Designing a minibinder against a bacterial antibiotic biosynthesis monooxygenase

Target sequence: MLAVLFEVTVATPHRQRYLDLAALLRPQLDTIPGFISIKRFQSLTDSNRVLSLSWWENEHAISQWRQFEAHRMAQSEGKAQLFDGYRIHICEVVRQHEFQRSTRSEPAS

Starting binder sequence: MEPYDRLEELIRRSYGFSADFFFFLEAFIAQFVAREAAGESPEALNEMLDYLEERIEEEEARQ

A model of the two together, with the target as the first chain:
Amino acid sequence: MLAVLFEVTVATPHRQRYLDLAALLRPQLDTIPGFISIKRFQSLTDSNRVLSLSWWENEHAISQWRQFEAHRMAQSEGKAQLFDGYRIHICEVVRQHEFQRSTRSEPAS
Amino acid sequence: MEPYDRLEELIRRSYGFSADFFFFLEAFIAQFVAREAAGESPEALNEMLDYLEERIEEEEARQ
């Protein structure tokens, strides 16, 4: 099981517009084999930073990102970079532990 | 067509593409919002969208 940590800078006044556009991507995700879930988080100490955390069954579902990015960077050579900055980490779960009280109402959520 | 409406159409055209195209789109829409907020002209935003459309066409050709 893999976690993808995608960090992007989005100025606070424009955050909702970013989130609205990002929501248009959800139907694509639901059809990708190996996609598990996604959540987005706002940094509490940097109001301009959004984290997209996604979970994937295996590397096959996400294995082409580095080749894809290298291709895009080569094509943008000779122009200003299209992207101001983002950070992506692809992480394997080394250890997991979870606790949840069973007396809470079932997540209808 | 307004650049925002064009972006929405291009996003929908990429449905069925791979996870790596999804991550590319996440980065792309963040950059689009940033340039739009900076007051870049519709012409400049459409140049950015031309780049996206080329990437979509390349991916369609690999299908």

All structures and effects described here are computed predictions, not measurements, and real binding may differ.

Q: With the starting design as the running best, where does a binder carrying I11W and Y15V stand in predicted binding?

A: Behind it. The binder's I11, in its first helix, rests on target L24, while Y15, in the following loop, hydrogen bonds to that leucine's backbone and lies against target P27 and Q28. Valine cannot make such a side-chain bond, and tryptophan may be too bulky, but the variant has no reliable placement to confirm either explanation.

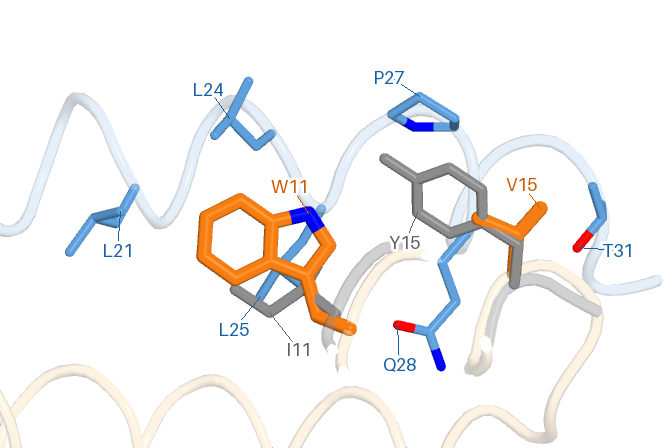
I11W and Y15V near target L24, P27 and Q28, with old side chains gray, new ones orange and target residues blue. Only one of the repeated predictions is pictured each time, with dashes for its possible hydrogen bonds; the discussion ignores those that don't recur across predictions.

Q: Could F22R and A27D give the binder a tighter predicted hold?

A: No, a far looser one. Both sit in the second helix, F22 against target L25, L29 and I38, and A27 against target F6, F83 and Y86. The variant cannot be docked with confidence, plausibly because burying charges among these hydrophobic groups is costly.

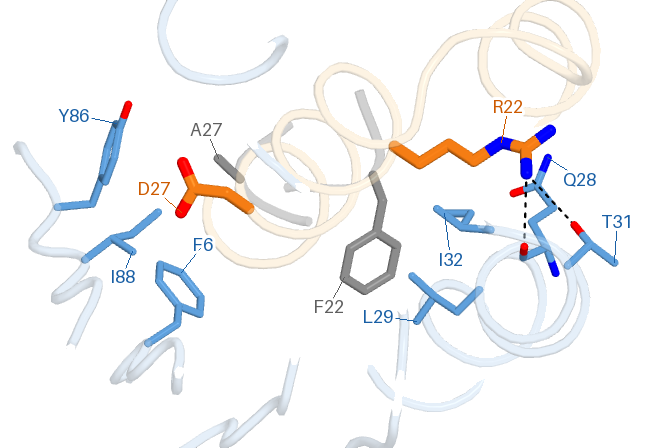
F22R and A27D with target F6, L29 and Y86.

Q: Do I11Y and Y15Q improve the modelled fit at the interface?

A: No, predicted binding worsens, and the pose is again uncertain. As in the first round, an aromatic ring replaces the isoleucine on target L24, and the tyrosine over target P27 and Q28 is removed. Either could be responsible.

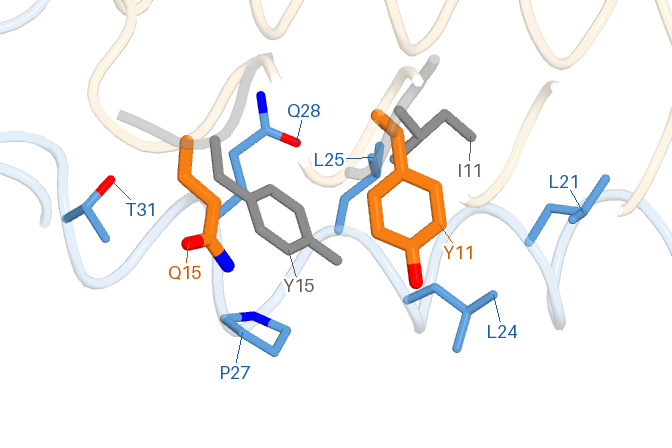
I11Y and Y15Q beside target L24, P27 and Q28.

Q: Where does the Y15L and A19F variant stand against the running best?

A: Behind it in predicted binding. Leucine still touches target P27 and Q28 but cannot hydrogen bond to target L24. Phenylalanine, at the start of the second helix, keeps alanine's contacts with target I32 and W56 and adds I62 and W65. However, binder S18 loses its backbone bond to target Q28, so the extra bulk may disturb the loop.

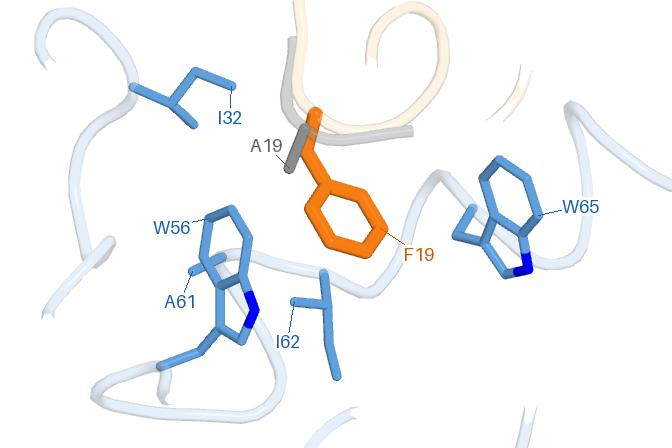
A19F among target I32, W56, I62 and W65.

Q: Could I11W, S14A and Y51F tighten the hold?

A: No, a looser hold is expected, with no dependable pose. Originally, binder S14 only grazes target Q28, and Y51, in the third helix, leans on target L82. Every variant with an aromatic residue at position 11 has now lost ground, suggesting limited room by target L24, though that replacement never comes alone.

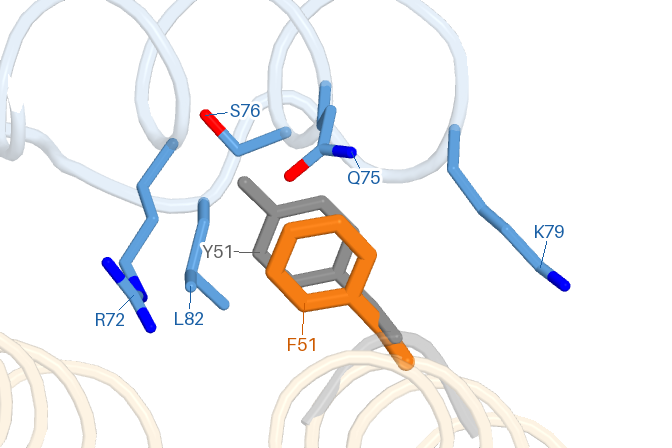
Y51F near target R72, Q75 and L82.

Q: Do E8K and F23L improve complementarity with the target?

A: Yes, predicted binding improves, and this becomes the running best. In the first helix, lysine touches target L21 as well as the L24 that glutamate reached. In the second, leucine keeps target I62 and W65 but gives up V4, W56 and I88. Binder F22 picks up target W56, I11 reaches target L21, and Y4 bonds to the backbone of target R17. The gain may come from this resettling, and neither replacement can claim it alone.

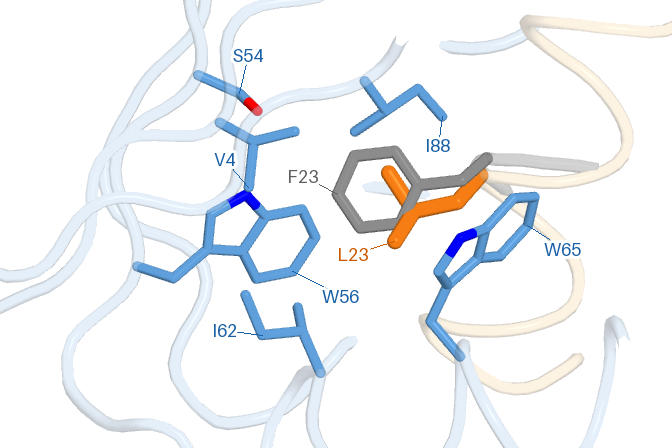
F23L with target V4, W56, I62, W65 and I88.

Q: How does the L23W and E36K variant compare with the running best?

A: Its predicted binding falls far behind. Tryptophan reaches more of the pocket, touching target V4, F6, W56, W65 and I88, although binder F22 loses target W56. Further along the helix, lysine breaks E36's salt bridge with target R17 and finds no stable partner. Charge reversal or crowding may outweigh the added packing.

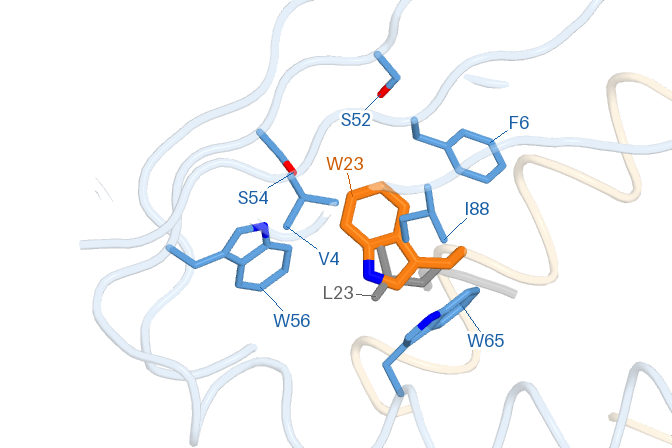
L23W among target V4, F6, W56, W65 and I88.

Q: Could R12W, L23I and F24I strengthen the binder's hold?

A: No, the computed hold is far looser. Binder R12 merely brushes target L24, and tryptophan makes no lasting contact there. I23 adds target V4, but I24 keeps only target W65 and F68, losing the R72 and F83 that phenylalanine covered. Both isoleucines also branch close to the backbone, which may suit this helix poorly.

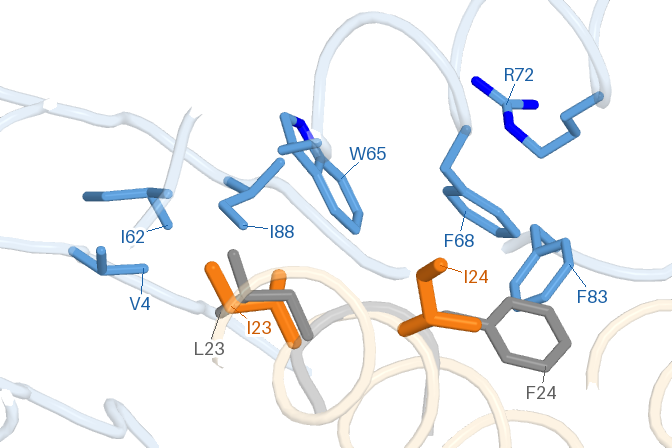
F24I and L23I near target V4, W65, F68, R72 and F83.

Q: Do L7R and M48L make for a better fit?

A: No, predicted binding worsens greatly, and no trustworthy pose emerges. Binder L7, in the first helix, lies on target L21, and M48, in the third, on target L82. Leucine preserves methionine's hydrophobic character, so the likelier culprit is arginine, which brings positive charge to a greasy contact near target R17.

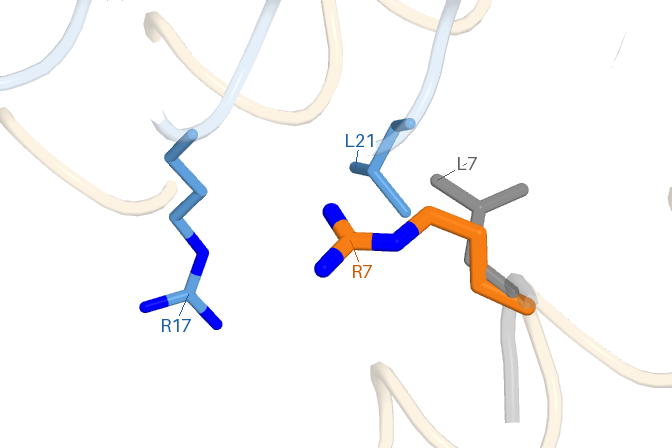
L7R beside target R17 and L21.

Q: Where do I29M, Y51F and R55Q place the binder relative to the running best?

A: Ahead in predicted binding, so all three carry forward. Flexible methionine, in the second helix, keeps target Y18, L21 and A22 and adds L25. F51 retains target L82 and trades R72 for Q75 and S76. Nearby, binder R55 sat close to the equally positive target R72, whereas neutral glutamine hydrogen bonds to it and keeps the bond to target Q75. Relieved repulsion and fuller packing could both contribute.

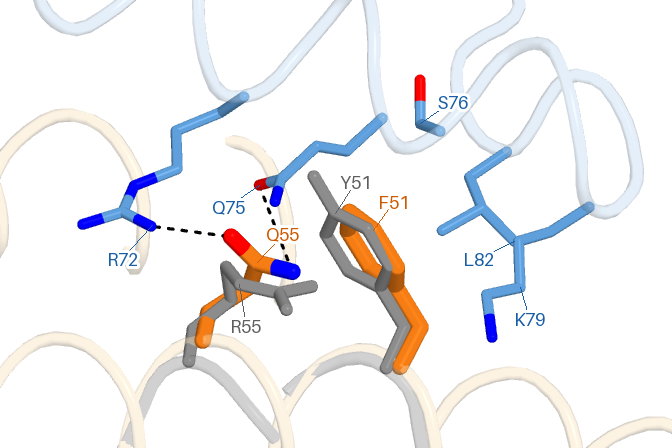
Y51F and R55Q with target R72, Q75, S76 and L82.

Q: Could L23I and E59H give a tighter hold on the target?

A: No, a much looser one is predicted. Isoleucine keeps target V4 and W65 and swaps I88 for I62. Histidine, in the third helix, loses E59's salt bridge to target R72, while binder E58 slips off target H71. The lost charge pair is a plausible cause, but L23I has now appeared in two large setbacks and is also suspect.

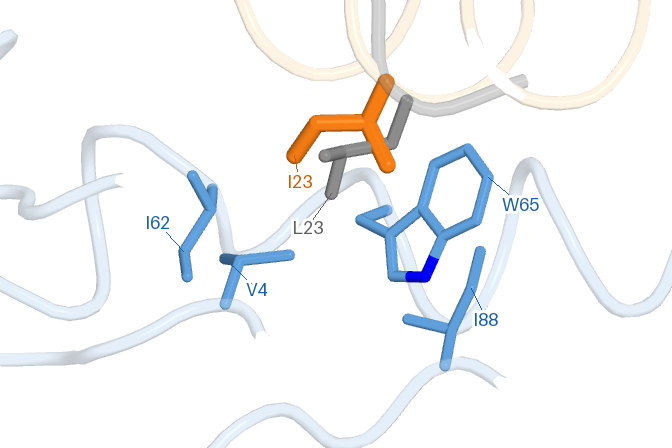
L23I with target V4, I62, W65 and I88.

Q: Do S14K and M48F improve the interface?

A: No, predicted binding is about unchanged, and neither is kept. Position 14 loses its backbone bond to target Q28, but binder I11 forms one instead. F48 adds target F83 to methionine's contact with L82, while binder Y15 loses its bond to target L24. Gains and losses appear to cancel.

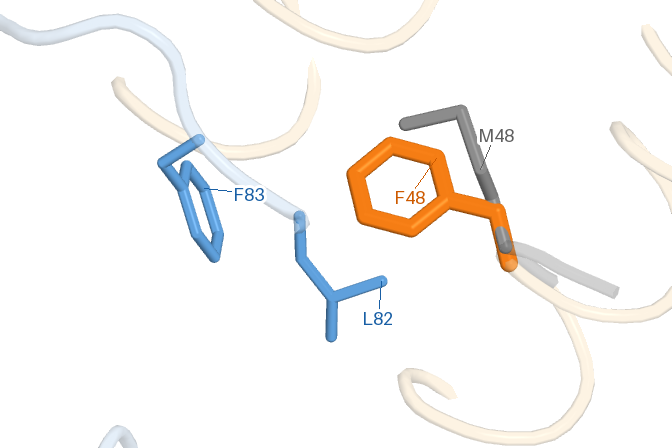
M48F against target L82 and F83.

Q: Where does the variant with S14D, F28Y and F51M stand?

A: About level with the running best in predicted binding, so nothing changes. D14 gives up the backbone bond to target Q28, which binder I11 again takes over. Y28, in the second helix, leaves target F83 and only skims L82, and M51 lets go of target Q75, S76 and L82. The contacts do not explain why these losses cost so little.

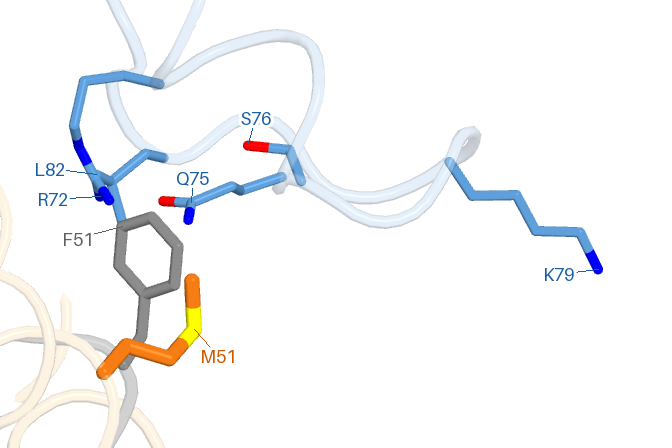
F51M near target Q75, S76 and L82.

Q: Could Y4K, A19W and E26W make the binder hold more tightly?

A: No, the expected hold is far looser, with no credible pose. In the running best, binder Y4 lies on target R17 and L21, A19 nestles against target I32 and W56, and E26 touches target F6, pairs with R40 and hydrogen bonds to S52. The variant puts positive charge near R17, removes a salt bridge and adds two bulky rings, any of which could spoil the fit.

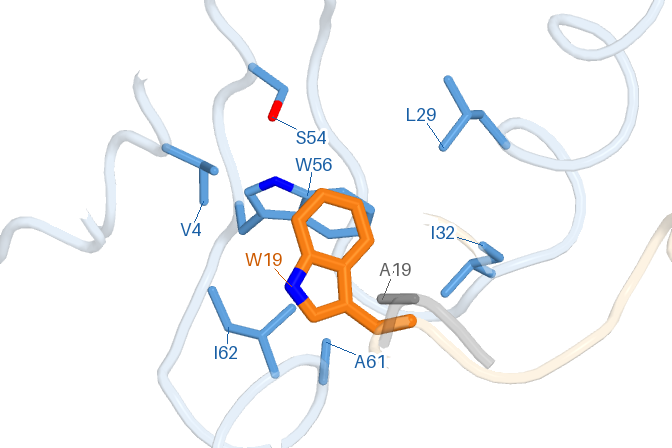
A19W, with the variant laid onto the earlier design's pose, among target L29, I32, W56 and I62.

Q: Do K8W, F17I and Q31R improve complementarity?

A: No, modelled binding stays about the same, and the running best stands. W8 keeps target L24 and adds D20. In the loop, I17 trades a backbone bond to target Q28 for contact with I32. R31, in the second helix, drops glutamine's contacts with target F83 and D84, keeps L82 and bonds to the backbone of Q81. These look like roughly even exchanges.

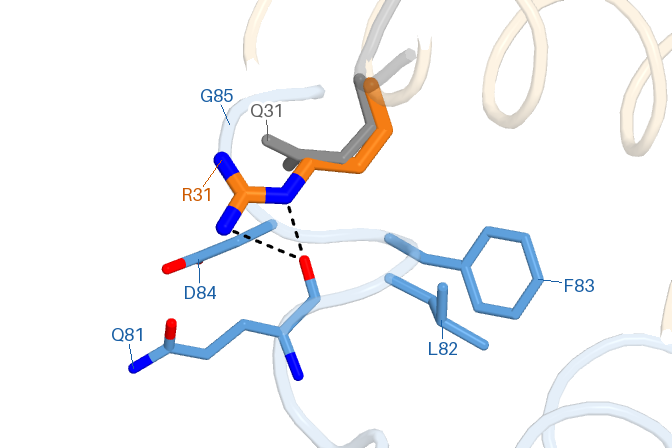
Q31R beside target Q81, L82, F83 and D84.

Q: Where does the L23F and L25M variant stand relative to the running best?

A: Ahead in predicted binding, and it becomes the running best. The restored phenylalanine keeps leucine's contacts with target V4, W65 and I88 and adds F6 and W56. Binder M25 touches target L25, as its predecessor did, and binder S18 regains its backbone bond to target Q28. A fuller pocket may help, though methionine's share is unknown. The result also suggests that the earlier gain with F23L owed something to E8K, or that the best residue here depends on its surroundings.

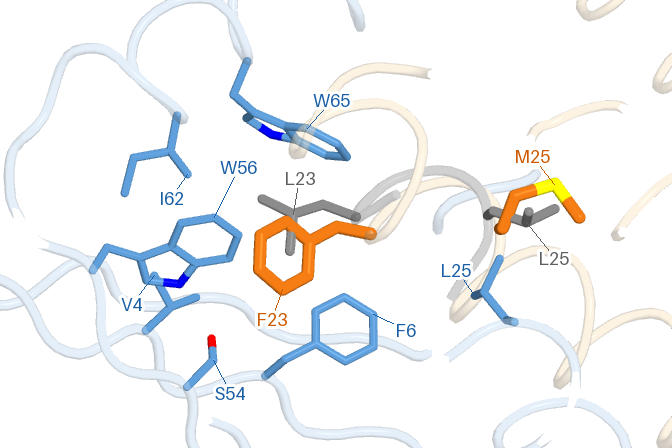
L23F and L25M with target V4, F6, L25, W56 and W65.

Q: Could D20G and F51Y give the binder a firmer hold?

A: No, the predicted hold stays similar, and neither is adopted. Glycine, early in the second helix, nearly abandons aspartate's contacts with target W65 and F68. Y51 keeps target L82 but loses S76. Binder E59 also loses its salt bridge to target R72, which suggests that this pair alone does not explain the earlier drop with L23I and E59H.

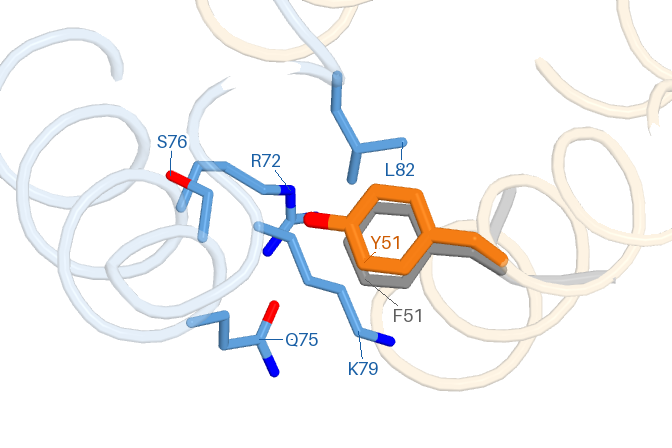
F51Y near target R72, S76 and L82.

Q: Do F23E and Q31A improve the fit to the target?

A: No, predicted binding worsens, and the running best remains. Glutamate keeps target W65 and I88 but loses V4, F6 and W56. Binder Q31 scarcely reaches target L82 and D84 by now, and alanine gains contact with target F83. The likelier cause is therefore the charge placed in a hydrophobic pocket.

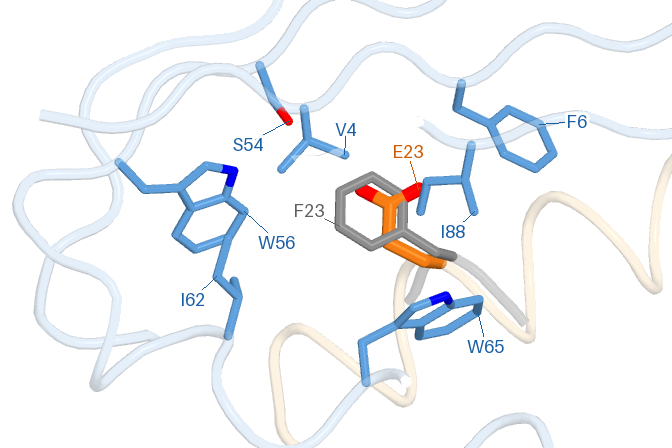
F23E among target V4, F6, W56, W65 and I88.

The best design overall differs from the start by E8K, L25M, I29M, Y51F and R55Q. It is predicted to bind far better, with a confidently modelled interface.

Final binder sequence: MEPYDRLKELIRRSYGFSADFFFFMEAFMAQFVAREAAGESPEALNEMLDFLEEQIEEEEARQ

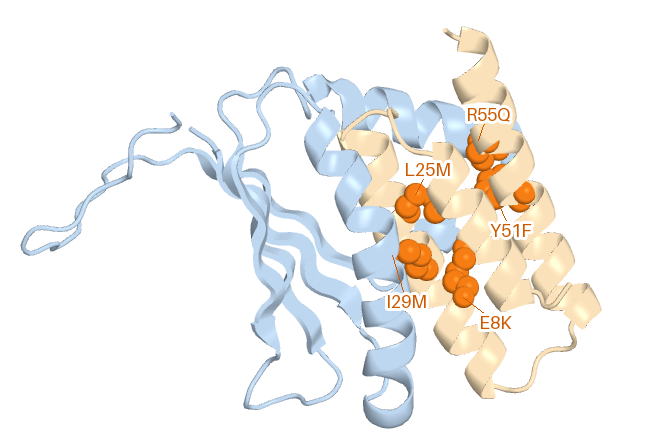
The whole final complex, with the target pale blue, the binder pale orange and the side chains that differ from the start as orange spheres.

Replacements always come in groups, so preferences at single positions are inferences. The predictions favor a hydrophobic second helix as the core of the interface. That means binder F22 on target L25, L29 and I38, F23 among target V4, F6, W56, W65 and I88, and F24 on target F68 and F83, with methionines at binder positions 25 and 29 and small alanines at 19 and 27. Around this core, they favor binder L7 and I11 on target L21 and L24, and binder Y15 over target P27 and Q28. For the target's arginines, they favor acidic or neutral polar partners: E26 for R40, E36 for R17, and Q55, E58 and E59 for R72.

Binder positions 14, 17, 20, 28, 31, 48 and 51 appear more tolerant. The predictions argue against charges at binder positions 7, 22, 23 and 27, aromatic bulk at 11 and 19, isoleucine or tryptophan at 23, and positive side chains facing the target's arginines.